# Nanobody design against a Deinococcus HIT domain-containing protein

Target, a HIT domain-containing protein from an unclassified Deinococcus (possibly one domain of it): MTVRGCVICEKLAVLGTLPASENVWGTEHWAVVHAFDTALEGWLVLLSRTHALSYADLSDDAVQELGLVQKRLTDALRMVVGAQKTYAVTFAEHGDYPHLHVHVIPRMPDQAPEFKGPNIFKLLGVPADQAVSQERRNELAQQLNNHLNPKEQQ

Starting nanobody (both chains are numbered sequentially): QVQLVESGGGSVQAGGSLRLSCAASGVTSRIGLMGWFRQAPGKQREFVAAISVREGNTYYADSVKGRFTITRDNAKNTMYLQMDSLKPEDTAVYYCNAAEMRGYSVLGQYWGQGTQVTVSS

Here is the predicted structure of the unmutated complex.
Amino acid sequence: MTVRGCVICEKLAVLGTLPASENVWGTEHWAVVHAFDTALEGWLVLLSRTHALSYADLSDDAVQELGLVQKRLTDALRMVVGAQKTYAVTFAEHGDYPHLHVHVIPRMPDQAPEFKGPNIFKLLGVPADQAVSQERRNELAQQLNNHLNPKEQQ
Amino acid sequence: QVQLVESGGGSVQAGGSLRLSCAASGVTSRIGLMGWFRQAPGKQREFVAAISVREGNTYYADSVKGRFTITRDNAKNTMYLQMDSLKPEDTAVYYCNAAEMRGYSVLGQYWGQGTQVTVSS
């Protein structure tokens, strides 16, 4: 099977026209979105702005920025959704059209045992009626953005 | 297995309209995005339009914005592309696409066989 287009690259090209949940925050090298198919409020995804398949494809500046971005997001998730800690997970799969992304996942103080650690991924890819609503994701995105950009301007 | 079948292609004069259909079967809850791509002879395949399955958010390439409209009928598992104000540069084979996703991991993509659209000046 041959896959020609990267749907993530196409979404990144039109980010300015997308709902707030797909524009949580952005830096020079990273776009931050809320996962659309999760049952967990505050499940963020960092998308590399270039089409990278692994860290080896990133510039040094993008890799250095990633550490700072993850630190900032950890603080924001603590303040906005009450996360006790944050999981950061990168999969480097070369499937049809992989696009490097990093999951930044709030682990709540009362997280049920069956959803801790790797099992937290049972909360991703859930049916629409179990997923955080688009309206709620938009609210969370605004709250996170306000925390991340309190005085740096518009 | 997801199967996609396009229809509705044909020949029209510049300024005319066509409506493409993409009938989908075997669609699972993991399909997160459906859309249209096109490929003109000797050119790279390019994005045209997409629709998110759960939210109904639509996305358009700049070259078609304002002229093309993507819609989806969930009950029929059918996606449509209404193409108005057609130009000769819209001439291409149009492909229906579905992306199986979990979060932003693309697990796979499915493609139809394509339908020819020809716009004569």

All structures and binding effects here are computational predictions, with no experimental measurement behind them.

## Round 1: Y59F and G103A

Changing the binder with Y59F in CDR2 and G103A in CDR3 is predicted to weaken binding. In the starting design, Y59 rests against target V14 and L18, and the G103 backbone hydrogen-bonds to target D37. The variant cannot be placed reliably, so the lost hydroxyl and the added methyl are both possible causes. Neither change is kept.

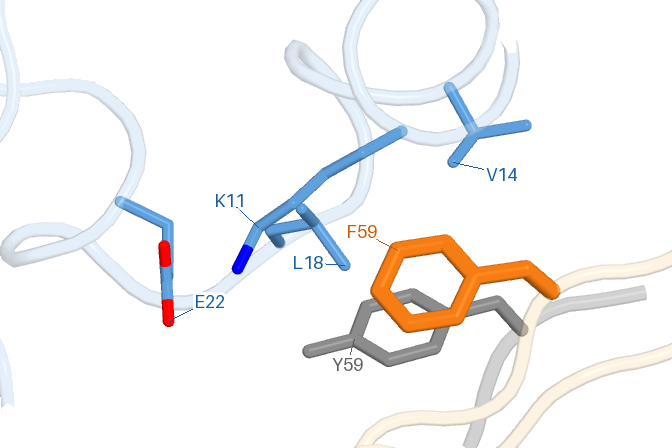
Y59F near target K11, V14, L18 and E22, with the old side chain gray, the new one orange and target residues blue. Each close-up shows one of several predicted models, with close polar atoms joined by dashes; the text goes by what most predictions agree on, which may be fewer bonds.

## Round 2: S29F and N57L

With S29F in CDR1 and N57L in CDR2, computed binding goes up. Binder S29 has no stable partner, whereas F29 lies against target V126 and P127. L57 keeps the contact N57 makes with target P19. Both new side chains plausibly suit these nonpolar loop surfaces, though their contributions cannot be separated.

The pose also shifts. Binder E46, F47 and Y59 gain contacts with target R4, V7 and K11, respectively, while Y104 leaves target F36 and Q109 loses its hydrogen bond to target G5. This becomes the best design so far.

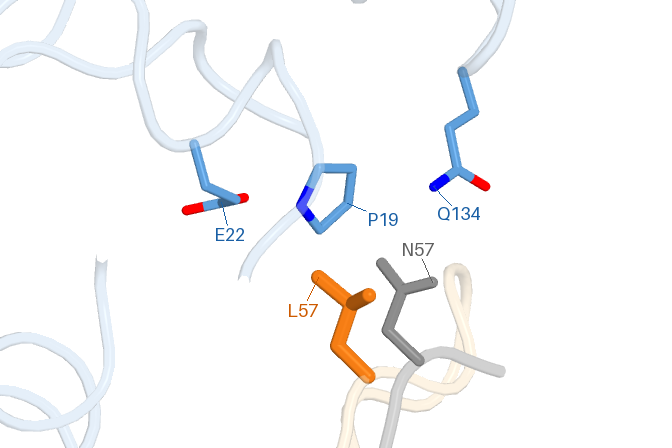
N57L beside target P19, E22 and Q134.

## Round 3: R54Y

The CDR2 change R54Y is computed to be unfavorable. Binder R54 touches target D37, P127 and A128 and hydrogen-bonds to the V126 backbone. No dependable pose emerges with tyrosine, which may lack the reach and flexibility to make that bond. Arginine stays.

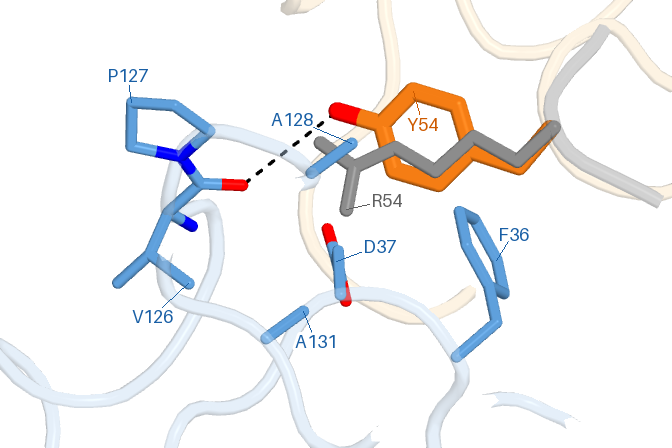
R54Y near target D37, V126, P127 and A128.

## Round 4: G103Y

G103Y, in CDR3, is predicted to bind far worse. The variant has no trustworthy placement to show whether the binder's backbone hydrogen bond to target D37 survives. Glycine may be needed because the loop passes very close to the target, or because it takes a shape that other residues resist.

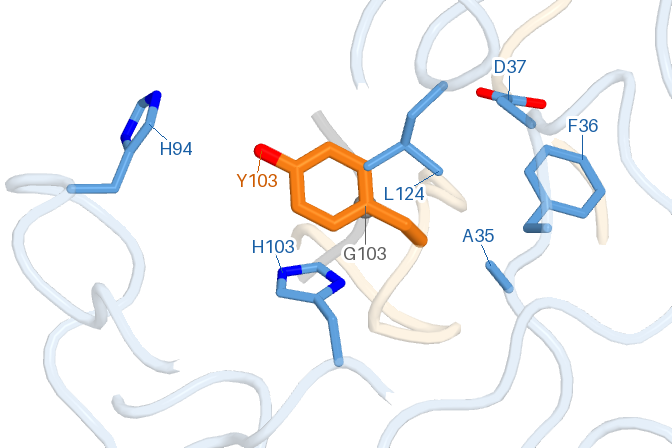
G103Y near target F36, D37, H94 and L124.

## Round 5: F29D

Computed binding goes down sharply with F29D. Binder F29 covers target V126 and P127, and the aspartate variant finds no well-defined pose. A likely reason is that a small, charged side chain is costly to strip of water and offers little to a nonpolar patch. F29 is retained.

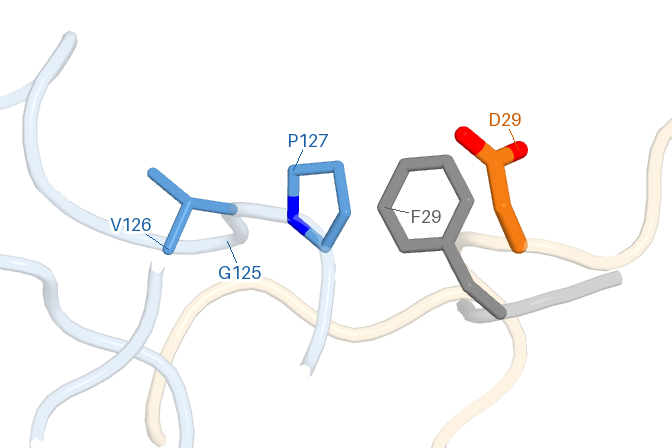
F29D beside target G125, V126 and P127.

## Round 6: G103R and V106L

The CDR3 pair G103R and V106L underperforms in silico by a wide margin. Before the changes, binder G103 bonds to target D37 and V106 only grazes target D96 and Y97; afterwards, the placement is uncertain. Arginine might seem a natural partner for D37, but the result fits a need for glycine at 103. V106L cannot be judged separately.

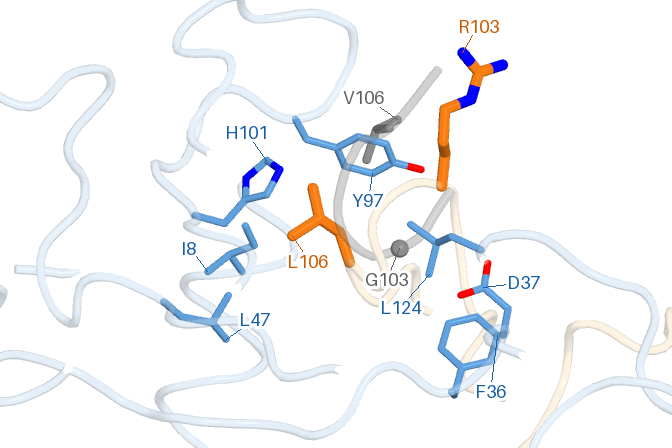
G103R and V106L near target I8, D37, Y97 and H101.

## Round 7: F29Y

F29Y leaves computed binding essentially unchanged. Binder Y29 sits against target V126 and P127 just as F29 does, suggesting that the ring does the work and the hydroxyl adds little. The best design so far keeps phenylalanine.

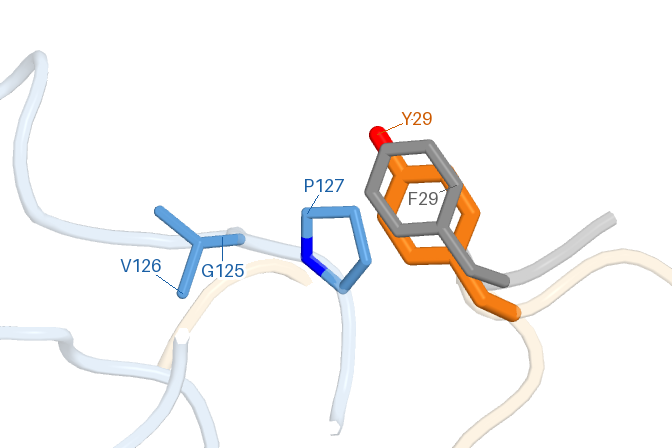
F29Y beside target G125, V126 and P127.

## Round 8: F29D and E55D

Combining F29D with E55D in CDR2 is predicted to weaken binding greatly. The best design so far has F29 on target V126 and P127, and E55 in a salt bridge with target R137. The variant yields no reliable complex. F29D alone already causes a large computed loss, so this says little about the shorter acid at 55.

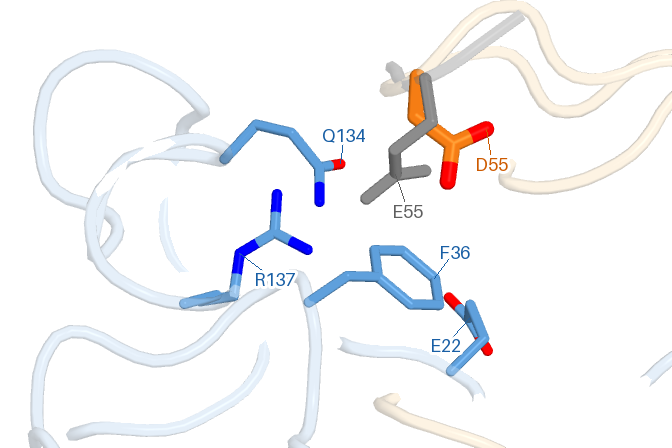
E55D near target E22, F36, Q134 and R137.

## Round 9: R102L

R102L, in CDR3, is predicted to strengthen binding. Binder R102 hydrogen-bonds to the backbone of target F121 and leans on target L124. Leucine gives up the bond but keeps the L124 contact, and may suit that hydrophobic neighbor better than a charged residue does.

Elsewhere, binder N97 and A99 gain contact with target Y97, while Y104 loses a hydrogen bond to target K11, so the benefit need not be purely local. L102 joins F29 and L57 in the best design so far.

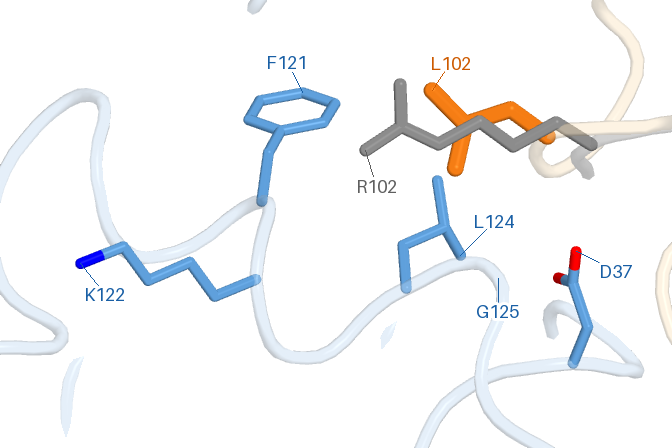
R102L near target D37, F121 and L124.

## Round 10: F29R and N97Q

F29R together with N97Q in CDR3 is computed to be strongly unfavorable. The changes remove the binder ring that meets target V126 and P127 and lengthen the amide that touches and hydrogen-bonds to target Y97. With no credible pose, either could be responsible, although the result is consistent with position 29 tolerating charge poorly.

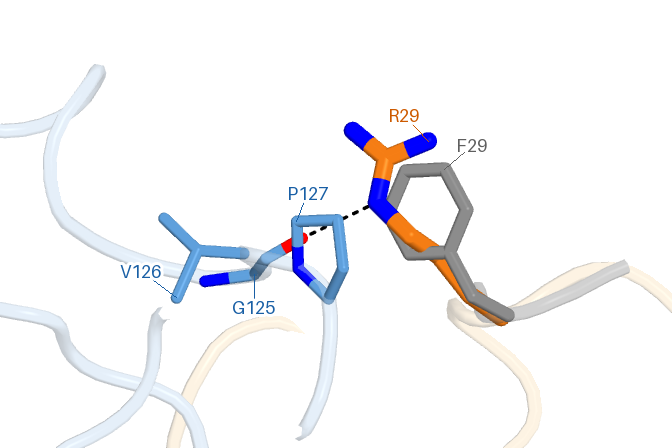
F29R beside target G125, V126 and P127.

## Round 11: A50D and E55S

With the CDR2 changes A50D and E55S, computed binding falls steeply. Binder A50 only brushes target V7, whereas D50 brings a negative charge close to target E10. S55 has no steady partner, giving up E55's salt bridge to target R137 and its contact with target F36. Added repulsion and lost attraction probably both matter.

In the shifted pose, binder R54 and Y104 pick up target F36, but framework F37 loses target V3 and Y97, and R45 loses target M1. Both changes are dropped.

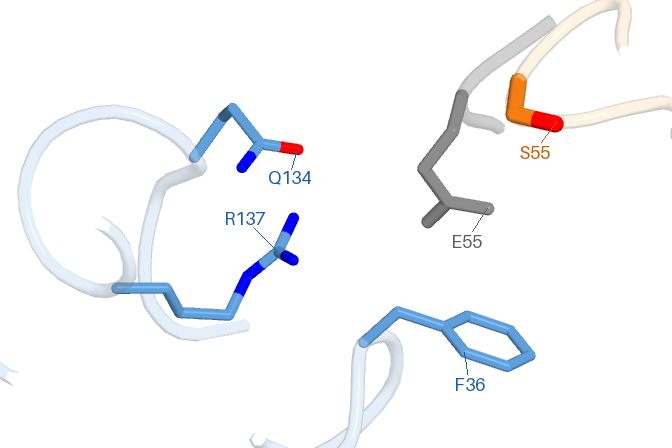
E55S near target F36, Q134 and R137.

## Round 12: R30K, G35R and R54D

The variant carrying R30K and G35R in CDR1 and R54D in CDR2 is predicted to bind much worse. Binder R30 and G35 make only marginal contact, with target G125 and Y97 respectively, while R54 bonds to the target V126 backbone and touches D37. The variant's position is unresolved. Aspartate at 54 could lose the bond and repel target D37, but a bulky arginine at 35 could also interfere.

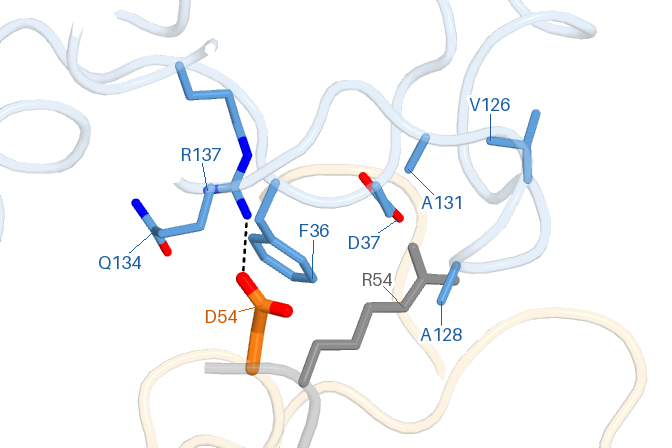
R54D near target D37, V126 and A128.

## Round 13: R30S and Y104V

Pairing R30S with Y104V in CDR3 sends computed binding far down. Binder R30 is peripheral, just reaching target G125. Y104, in contrast, nestles among target I8, K11, V33, V45, L47 and H101 and hydrogen-bonds to E22. No firm pose is obtained. Valine is too short to fill that pocket and has no hydroxyl, making it the likelier cause, though it is not tested alone.

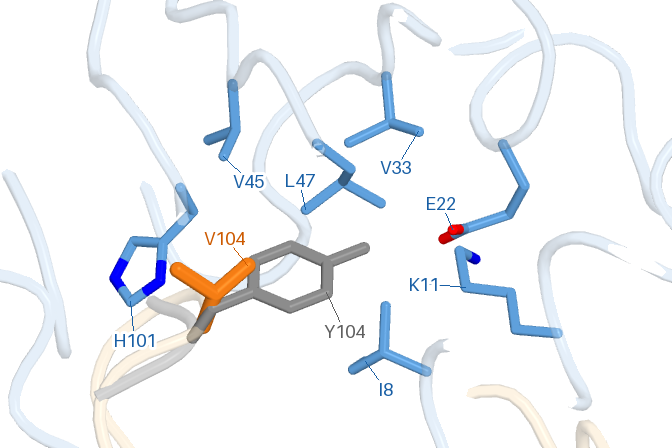
Y104V, laid onto the earlier design's pose, among target I8, K11, E22, V33, V45, L47 and H101.

## Round 14: R54Y and L102I

R54Y combined with L102I underperforms heavily in silico. The changes replace the binder arginine bonded to target V126 and the leucine resting on target L124, and the resulting complex is poorly defined. R54Y is already computed to be unfavorable alone. Isoleucine's branching close to the backbone may add a penalty, but no contacts are available to confirm it.

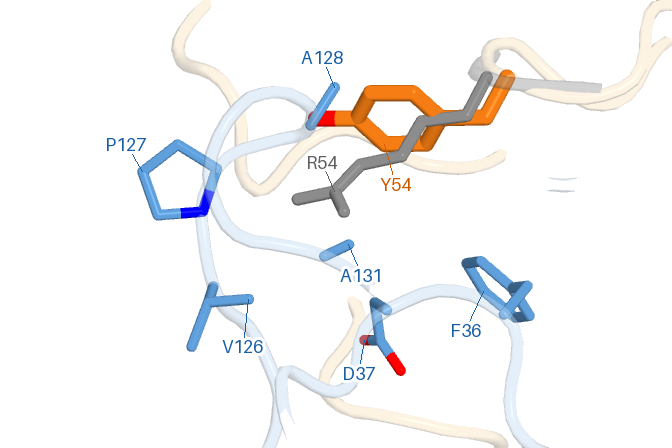
R54Y near target D37, V126, P127 and A128.

## Round 15: A50W and S105Y

Introducing A50W in CDR2 and S105Y in CDR3 is predicted to weaken binding. Binder W50 touches target G5 and hydrogen-bonds to its backbone, where alanine merely skims target V7. Y105, however, loses serine's hydrogen bond to target H101 and retains only faint contact with target E93.

Binder F47 gains target R4 and Y104 regains its bond to target K11, but E55 comes near the like-charged target E22. Binder L33 loses target Y97, and R45 loses target M1 and its backbone bond to target R4. The losses apparently outweigh the gains, and neither change is kept.

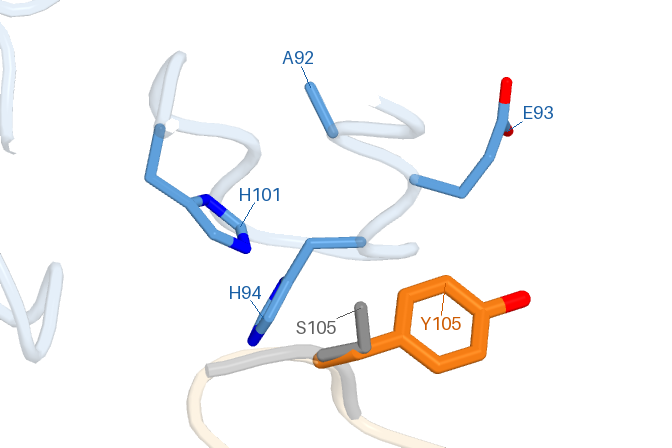
S105Y near target E93, H94 and H101.

## Round 16: G35T, E55D and Y59W

With G35T in CDR1 and E55D and Y59W in CDR2, the design outperforms the best so far in silico. Binder Y59 lies along target V7, E10 and K11. W59 keeps these contacts, extends to V14 and hydrogen-bonds to the V7 backbone, plausibly because its larger ring covers more of this helix.

Binder D55 preserves the salt bridge to target R137 and trades target F36 for Q134, though it sits near the negative target E22. Position 35 stays marginal, moving from target Y97 to V7. Binder F37 exchanges target V3 for G5, Y104 recovers its bond to target K11, and R45 loses target M1 and its backbone bond to target R4.

W59 offers the most visible explanation, but no change is isolated. All three are carried forward.

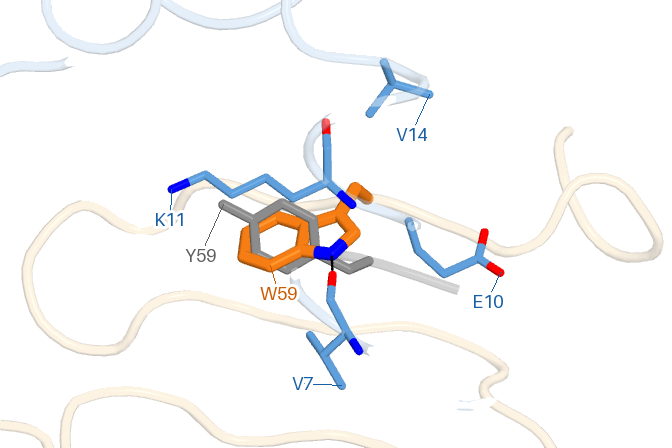
Y59W beside target V7, E10, K11 and V14.

## Round 17: F29V and G103Y

F29V with G103Y is computed to be highly unfavorable. Binder F29 normally covers target V126 and P127 while G103 bonds to target D37, and this variant has no convincing pose. G103Y alone causes a large computed loss, so whether valine could serve at 29 remains open.

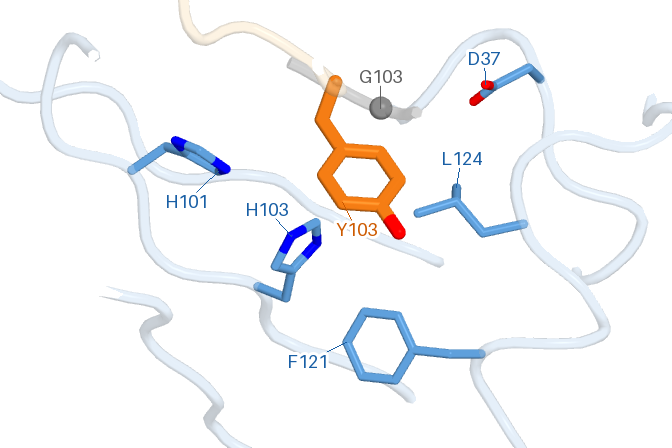
G103Y near target D37, H101, F121 and L124.

## Round 18: L33V, G103L and Y104N

Computed binding drops substantially with L33V in CDR1 and G103L and Y104N in CDR3. These alter the binder's L33 contact with target V7, the glycine bonded to target D37, and the pocket-filling tyrosine bonded to target K11 and E22. The variant cannot be positioned with confidence. Crowding at 103 and an underfilled pocket are plausible, but the effects cannot be separated.

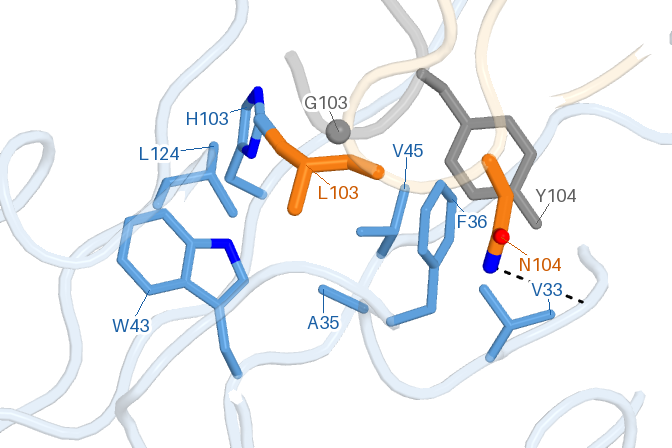
Y104N and G103L near target V33, F36, V45 and L124.

## The best design

The best design overall comes from round 16 and carries S29F, G35T, E55D, N57L, Y59W and R102L. It is predicted to bind far better than the start, with moderate confidence in the modelled interface.

Final sequence: QVQLVESGGGSVQAGGSLRLSCAASGVTFRIGLMTWFRQAPGKQREFVAAISVRDGLTWYADSVKGRFTITRDNAKNTMYLQMDSLKPEDTAVYYCNAAEMLGYSVLGQYWGQGTQVTVSS

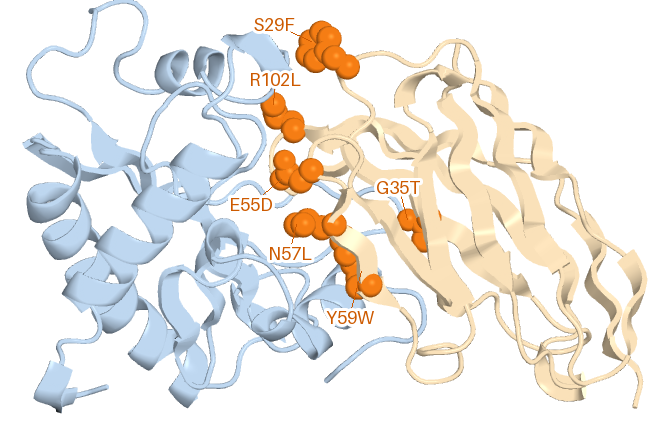
The final complex, with the target pale blue, the binder pale orange and side chains that differ from the start as orange spheres.

## What this target wants from a binder

In CDR3, the predictions favor glycine at 103, its backbone bonded to target D37, followed by a tyrosine at 104 that fills the pocket of target I8, V33, V45, L47 and H101 and bonds to K11 and E22. They favor leucine over arginine at 102, against target L124. A small serine at 105 keeps the bond to target H101.

In the other loops, they favor phenylalanine or tyrosine at 29, on target V126 and P127, and arginine at 54 for the target V126 backbone. The best design also has an acid at 55 for target R137, leucine at 57 against target P19, and tryptophan at 59 along the target helix from V7 to V14, though these are only tested in combination. Binder L33 and framework F37 and F47 gather around target V7, and framework E46 forms a salt bridge with target R4.

The predictions argue most directly against adding a side chain at 103, placing aspartate at 29 or replacing R54. Combined changes also suggest avoiding a smaller residue at 104, a bulky one at 105, an uncharged one at 55, and an acid at 50 next to target E10.